# Mutating a minibinder against a flavin reductase like protein

The target is a flavin reductase like domain-containing protein from unclassified Flavobacteriales.

Target sequence: MRRPWNLIDVPVYSLITEDQCGNINMNICTYVSVSSLKPKTYCIAIDKTTKTYSNLSHNSLVVLQLLNKKNIQLVKILGKKSAYKYDKISYLKKNNFLNHISKLELLKYINSFISLNKKQIITTDTDHDLFIFTIDKYKVFSQENILTFQDLINNKIIL

Starting binder: SGDALVIVNVTADDIVNDPELKRLFLQAEREARRAGGTEEQIQNNADIRFAQLVLEYVKSQGVKNVAIVVDVDDLKAARKELLGIN

Computed backbone of the complex, before any changes:
């Protein structure tokens, strides 16, 4: 029987950040929630050991991508390979997985993107910090076929 | 007991008026500026580093369950007050 925090199906996201030199990184994350309506905010828990966390210490680019089921083939690369050890973006470019939309390099087939501004940092003695973001801009491309955590289980990407 | 969660909400006034928070804020600022980059990159680095330093300090005082909460606007205000940087 799965533990409580793995029972509820959730959307799968990718967070775009950039390093000090402007090089883009994309991860996989599910610890994402709307945390306020007025103003609209998102809370995202980010692992302190990741390239994503390091990038938040450098540049303000933060773009949340709501993934589509068509993106499932990318989850292992984006989620399990460290950006410290693997050039994910070169792989995405070589295999034609990127679109240039609204001056952003985004994954093809995503349901939505949301540009975020960092507002609060909540640091604890755990493996993740919590970040509260306000919304800058967004666009919805599709409401159908949102990639979910259950899809990852069913495709044996996670156990 | 020592197992209760302690939430430390750090404001601009706390940074300006508390000698230890001021010291940690200025330390984070110096470290970030030594690392270089654009002003935006330096401030982002300093903000996260400050939160880390406060956490480490509070833990060193024997507090086992702590959350440090900082707001980017408070950090900007403290930076303006202490360093004259916008």
């Amino acid at each position: 029987m799965r533990r409580p925090w793995n029972l509820i199906d959730v959307p799968v996201y990718s967070l775009i950040t950039e390093d000090q030199c402007g090089n883009i990184n994309m991860n996989i994350c599910t610890y994402v929630s709307v945390s306020s309506l007025k103003p609209k905010t998102y809370c995202i828990a980010i692992d302190k050991t990741t390239k994503t966390y390091s990038n938040l210490s450098h540049n303000s680019l933060v773009v949340l991508q709501l993934l589509n089921k068509k993106n499932i083939q990318l989850v292992k690369i984006l989620g399990k390979k460290s950006a410290y050890k693997y050039d994910k973006i070169s792989y995405l470019k070589k295999n034609n997985f990127l679109n240039h939309i609204s001056k952003l390099e985004l994954l093809k087939y995503i349901n939505s993107f949301i540009s975020l501004n960092k507002k609060q940092i909540i640091t604890t003695d755990t493996d993740h910090d919590l970040f509260i973001f306000t919304i800058d801009k967004y666009k919805v491309f599709s409401q159908e076929n949102i990639l979910t955590f259950q899809d990852l289980i069913n495709n044996k990407i996670i156990l | 007991s020592g197992d209760a969660l302690v939430i430390v909400n750090v404001t601009a006034d706390d940074i300006v008026n508390d000698p230890e928070l001021k010291r940690l804020f200025l330390q984070a600022e110096r470290e970030a500026r030594r690392a270089g980059g654009t002003e935006e990159q330096i401030q982002n680095n300093a903000d996260i580093r400050f939160a880390q330093l406060v956490l480490e300090y509070v833990k060193s005082q024997g507090v086992k369950n702590v959350a440090i909460v900082v707001d980017v606007d408070d950090l900007k205000a403290a930076r303006k007050e202490l360093l004259g940087i916008n």

All structures and binding changes described here are computed predictions, not experimental observations.

## Round 1: glycine 37 to leucine

Q: The starting binder is the first reference. Its loop residue Gly37 grazes target Gln20. What does leucine do here?

A: Predicted affinity decreases sharply, and no reliable binding arrangement emerges. The loop may need glycine's small size or backbone freedom.

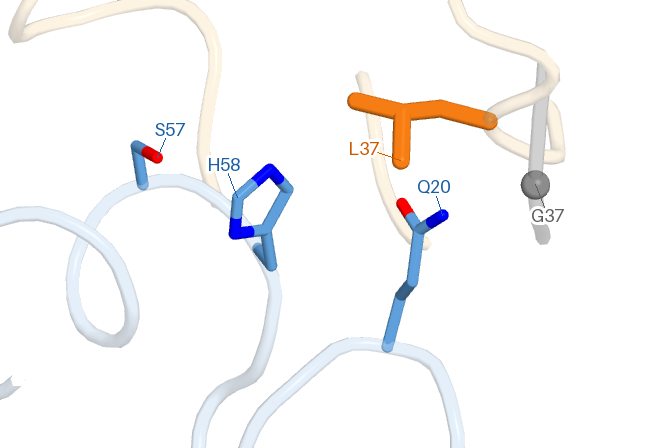
Glycine 37 to leucine, with the old residue gray, the new orange, and target Gln20, Ser57 and His58 blue. Here and below, any dashes link polar atoms that lie close in one sampled model; the text goes by what most predictions agree on, which may be fewer bonds.

## Round 2: valine 72 to glutamine

Q: Binder Val72 rests against target Lys118 and Lys119, sharing a backbone hydrogen bond with the latter. How does glutamine compare?

A: Predicted binding is weaker. The backbone bond survives and binder Asp71 gains a hydrogen bond to target Gln120, but the packing disappears. Valine probably suits the lysines' hydrocarbon stems better.

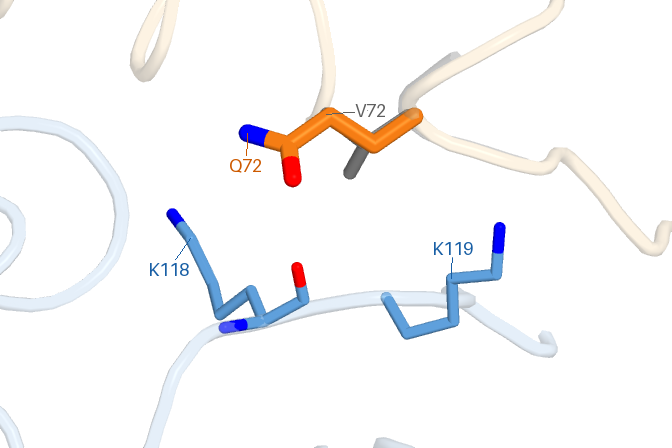
Valine 72 to glutamine, with target Lys118 and Lys119.

## Round 3: glutamine 41 to leucine

Q: Binder Gln41, in helix 3, contacts target Gln20, His58 and Asn59, hydrogen bonding to Asn59 and the Gln20 backbone. What happens with leucine?

A: The mutation is predicted to be very damaging, leaving the binder's placement uncertain. Leucine's inability to make those bonds is the likely cause.

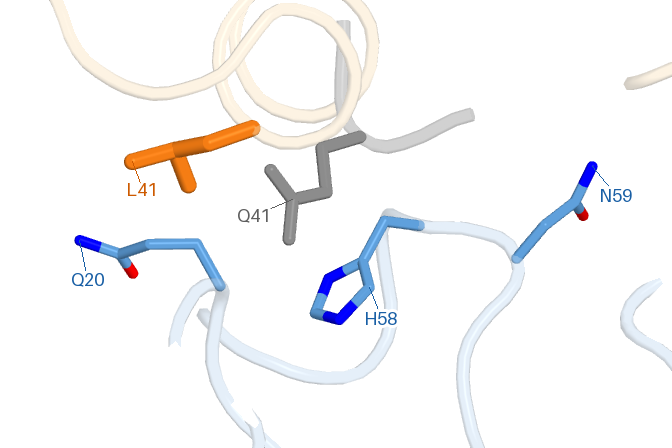
Glutamine 41 to leucine, with target Gln20, His58 and Asn59.

## Round 4: valine 69 to methionine

Q: Binder Val69, in strand 2, lies against target Ile122. How does the longer methionine fare?

A: Predicted affinity decreases. Met69 still meets Ile122, but binder Glu40 and Asn44 lose hydrogen bonds to the target backbone. Valine, which favors strands, may hold the binder in better alignment.

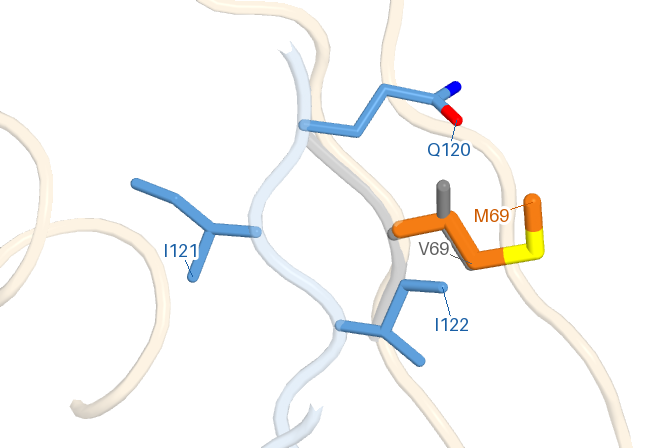
Valine 69 to methionine, with target Gln120, Ile121 and Ile122.

## Round 5: glutamate 40 to arginine, glutamine 41 to asparagine

Q: Binder Glu40 hydrogen bonds to the side chain and backbone of target Ser60, while binder Gln41 bonds to target Gln20 and Asn59. What if both change?

A: Predicted binding is far weaker, with no dependable model of the complex. Reversing one charge and shortening an amide could each disrupt these bonds, but their effects cannot be separated.

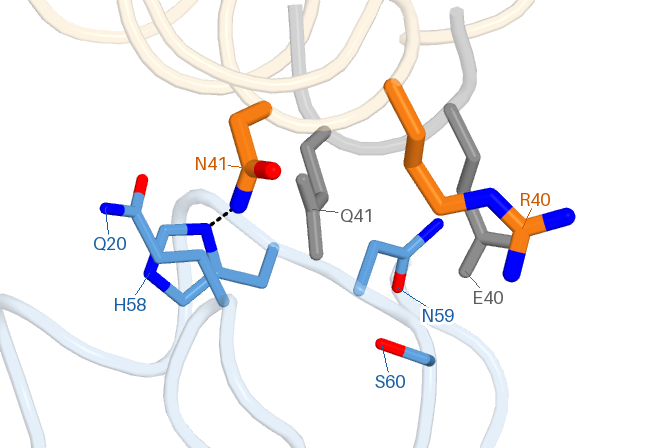
Glutamate 40 to arginine and glutamine 41 to asparagine, with target Gln20, His58, Asn59 and Ser60.

## Round 6: asparagine 44 to lysine, isoleucine 68 to leucine

Q: Binder Asn44, in helix 3, touches target Ser57 and His58 and hydrogen bonds to Ser60, Lys118 and the His58 backbone. Binder Ile68 pairs backbones with target Thr123. What do the two mutations do?

A: Together they are predicted to be severely damaging, and the binder cannot be placed reliably. Lysine might crowd the site or repel target Lys118, though Leu68 may also contribute.

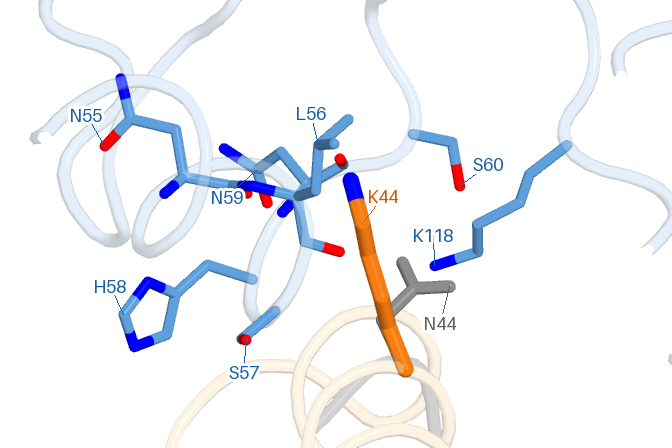
Asparagine 44 to lysine, overlaid on the earlier design's pose, with target residues including His58, Ser60 and Lys118.

## Round 7: asparagine 44 to phenylalanine

Q: What if binder Asn44 alone, with its bonds to target His58, Ser60 and Lys118, becomes phenylalanine?

A: The variant is expected to be a much weaker binder, and its position is unresolved. A bulky ring without hydrogen bonding groups probably fits this polar site poorly.

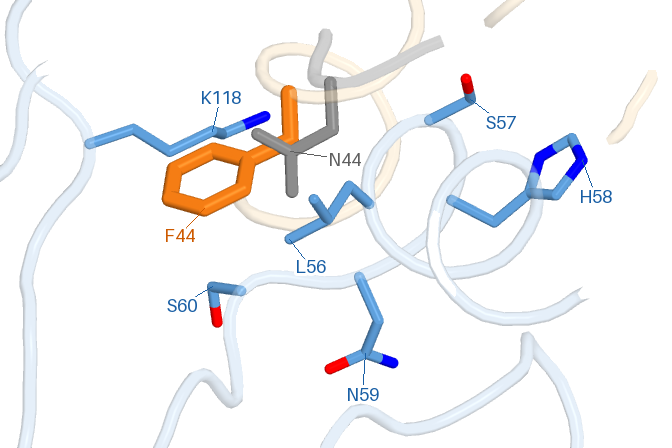
Asparagine 44 to phenylalanine, with target residues including His58, Ser60 and Lys118.

## Round 8: isoleucine 48 to methionine

Q: The reference is still the starting binder, whose Ile48, in helix 3, sits against target Tyr53, Leu56, Ser57 and Phe131. What does methionine change?

A: Predicted affinity increases, and Met48 joins the reference. It touches the same four residues, while binder Gln41 loses packing with target Asn59 and binder Asn44 its bond to target Lys118. These contacts do not explain the gain; perhaps a flexible chain fits the largely hydrophobic patch better.

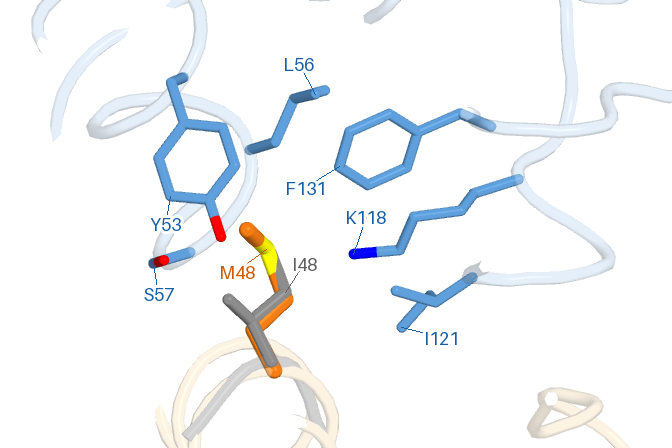
Isoleucine 48 to methionine, with target residues including Tyr53, Leu56, Ser57 and Phe131.

## Round 9: asparagine 44 to glutamine

Q: Binder Asn44 still bonds to target Ser60 and the His58 backbone. What does one extra methylene group do?

A: Predicted binding is weaker. Gln44 touches target Ser60 and bonds to Lys118, but drops both earlier bonds, and binder Glu40 and Gln41 each lose one too. The network seems to suit asparagine's reach.

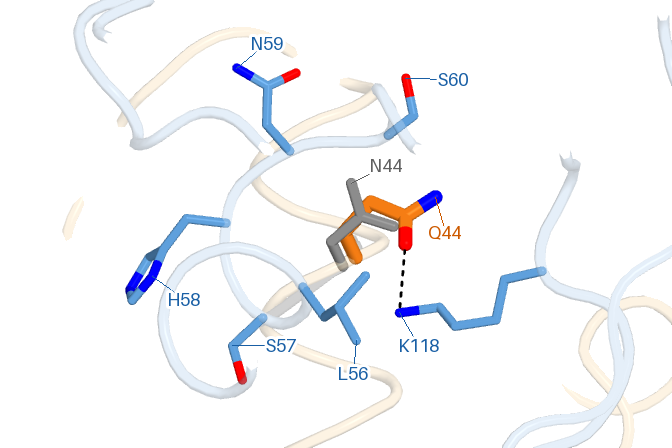
Asparagine 44 to glutamine, with target residues including His58, Ser60 and Lys118.

## Round 10: valine 70 to isoleucine

Q: Binder Val70, in strand 2, meets target Ile121 through packing and a backbone hydrogen bond. How does isoleucine compare?

A: The mutation is predicted to be damaging. The backbone bond remains, but the packing goes, as do bonds from binder Glu40 and Asn44 to the target backbone. The added bulk may shift the binder.

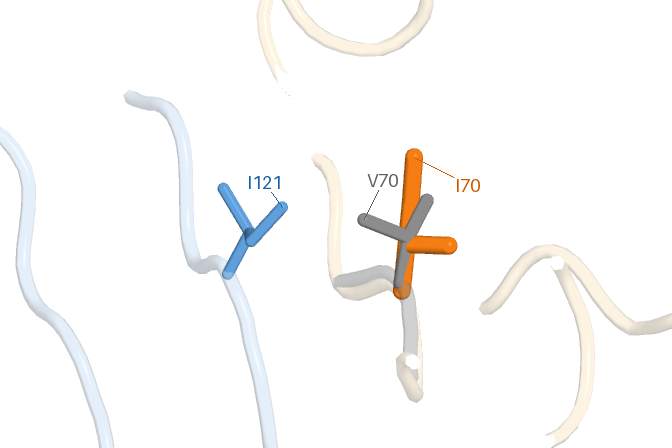
Valine 70 to isoleucine, with target Ile121.

## Round 11: methionine 48 to valine

Q: Binder Met48 covers target Tyr53, Leu56, Ser57 and Phe131. What follows from substituting valine?

A: Predicted affinity decreases greatly. Val48 reaches only Tyr53 and Ser57, and binder Glu40 and Asn44 lose their bonds to the target backbone. Valine appears too short to span the patch.

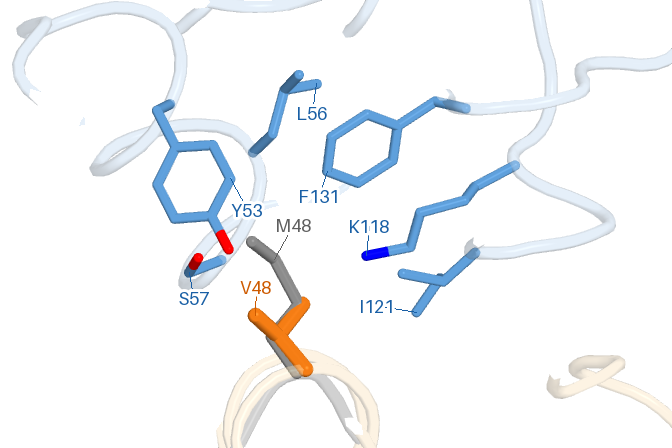
Methionine 48 to valine, with target residues including Tyr53, Leu56, Ser57 and Phe131.

## Round 12: asparagine 45 to arginine, alanine 67 to tryptophan

Q: Binder Asn45, in helix 3, shares a backbone hydrogen bond with target Ser57. Binder Ala67, in strand 2, only brushes target Ile122, Thr123 and Thr124. How does this pair of mutations fare?

A: The variant is expected to be a stronger binder, and both mutations enter the reference. Arg45 keeps the backbone bond, while Trp67 lies against target Ile122, Thr124 and Leu130. Binder Gln41 and Leu55 lose some packing. The large ring plausibly helps by burying more surface, but neither mutation is tested alone here.

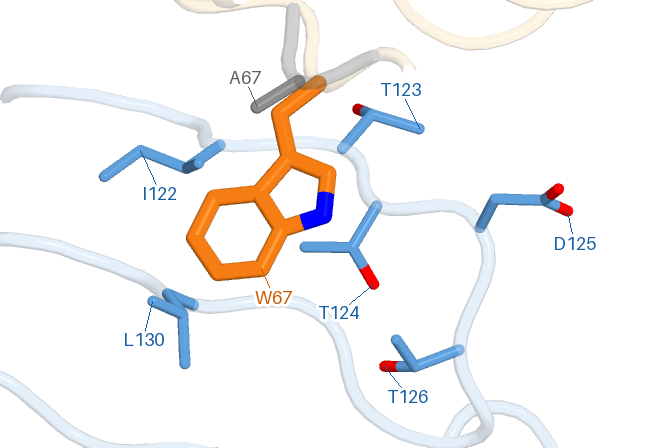
Alanine 67 to tryptophan, with target residues including Ile122, Thr124 and Leu130.

## Round 13: methionine 48 to isoleucine, tryptophan 67 to alanine

Q: Binder Met48 occupies the patch around target Phe131, and binder Trp67 covers target Ile122, Thr124 and Leu130. What if both revert while Arg45 stays?

A: Predicted binding is much weaker, so the reference stands. Ile48 keeps the same partners and binder Asn44 regains its bond to target Lys118, but Ala67 hardly reaches the target. Arg45 alone apparently cannot sustain the earlier gains.

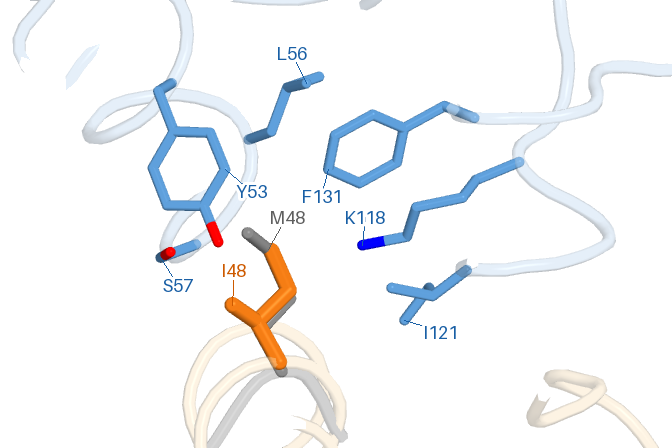
Methionine 48 to isoleucine, with target residues including Tyr53, Leu56, Ser57 and Phe131.

## Round 14: alanine 51 to proline

Q: Binder Ala51, in helix 3, makes faint contact with target Ile121 and Thr123. What does proline do?

A: It is predicted to be advantageous and joins the reference. Pro51 presses against target Thr123, while binder Leu55 loses that contact and binder Glu40 stops packing against target Ser60. Proline usually strains helices, but here the fit of its ring may outweigh that cost.

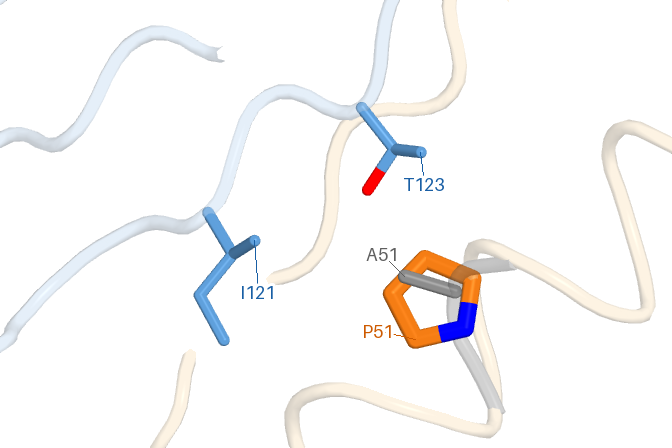
Alanine 51 to proline, with target Ile121 and Thr123.

## Round 15: lysine 64 to glutamine

Q: Binder Lys64, in a loop, skims target Asp125. What happens with neutral glutamine?

A: The mutation is predicted to be tolerated, with essentially no change, and the reference keeps lysine. Gln64 makes no lasting target contact, suggesting that this position contributes little.

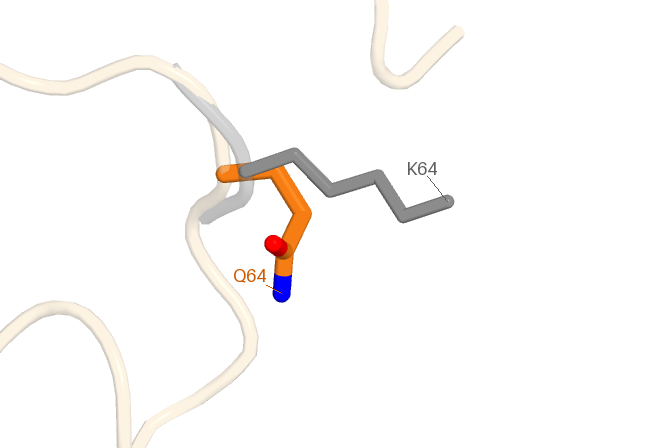
Lysine 64 to glutamine, with no target residue near enough to draw.

## What this target wants from a binder

The best design carries asparagine 45 to arginine, isoleucine 48 to methionine, alanine 51 to proline and alanine 67 to tryptophan. Its predicted binding is far stronger than the starting binder's, and its interface is modelled with confidence.

Final binder: SGDALVIVNVTADDIVNDPELKRLFLQAEREARRAGGTEEQIQNRADMRFPQLVLEYVKSQGVKNVWIVVDVDDLKAARKELLGIN

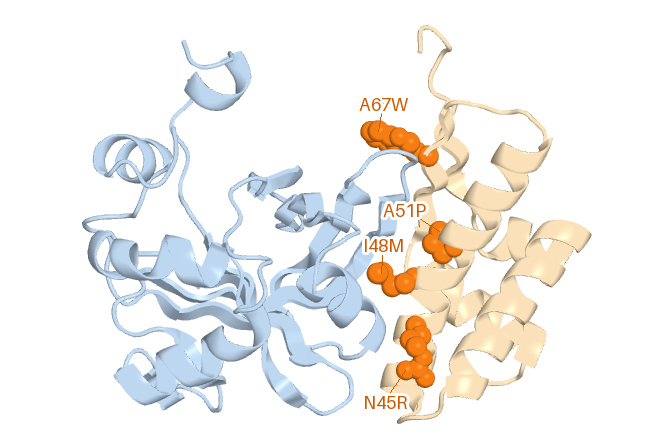
The final complex, with the target pale blue, the binder pale orange and the mutated side chains as orange spheres.

Against the target's loops at Gln20, Asn59 and Ser60, the predictions favor precisely sized polar side chains: binder Gln41 and Asn44, alongside Glu40, with glycine at 37. For the target patch around Tyr53, Leu56 and Phe131, they favor a long, flexible hydrophobic residue at binder position 48: methionine over isoleucine or valine.

Along target Lys119 to Thr123, the favored design pairs backbones through binder positions 68, 70 and 72, keeps compact valines at 69, 70 and 72, and uses Asp71 and Asp73 for salt bridges to target Lys119. Added packing is favored where binder alanines scarcely reach the target: proline at 51 and probably tryptophan at 67, introduced together with Arg45.

The predictions argue against leucine at binder positions 37 or 41, larger residues at 44, 69, 70 or 72, and a short side chain at 48.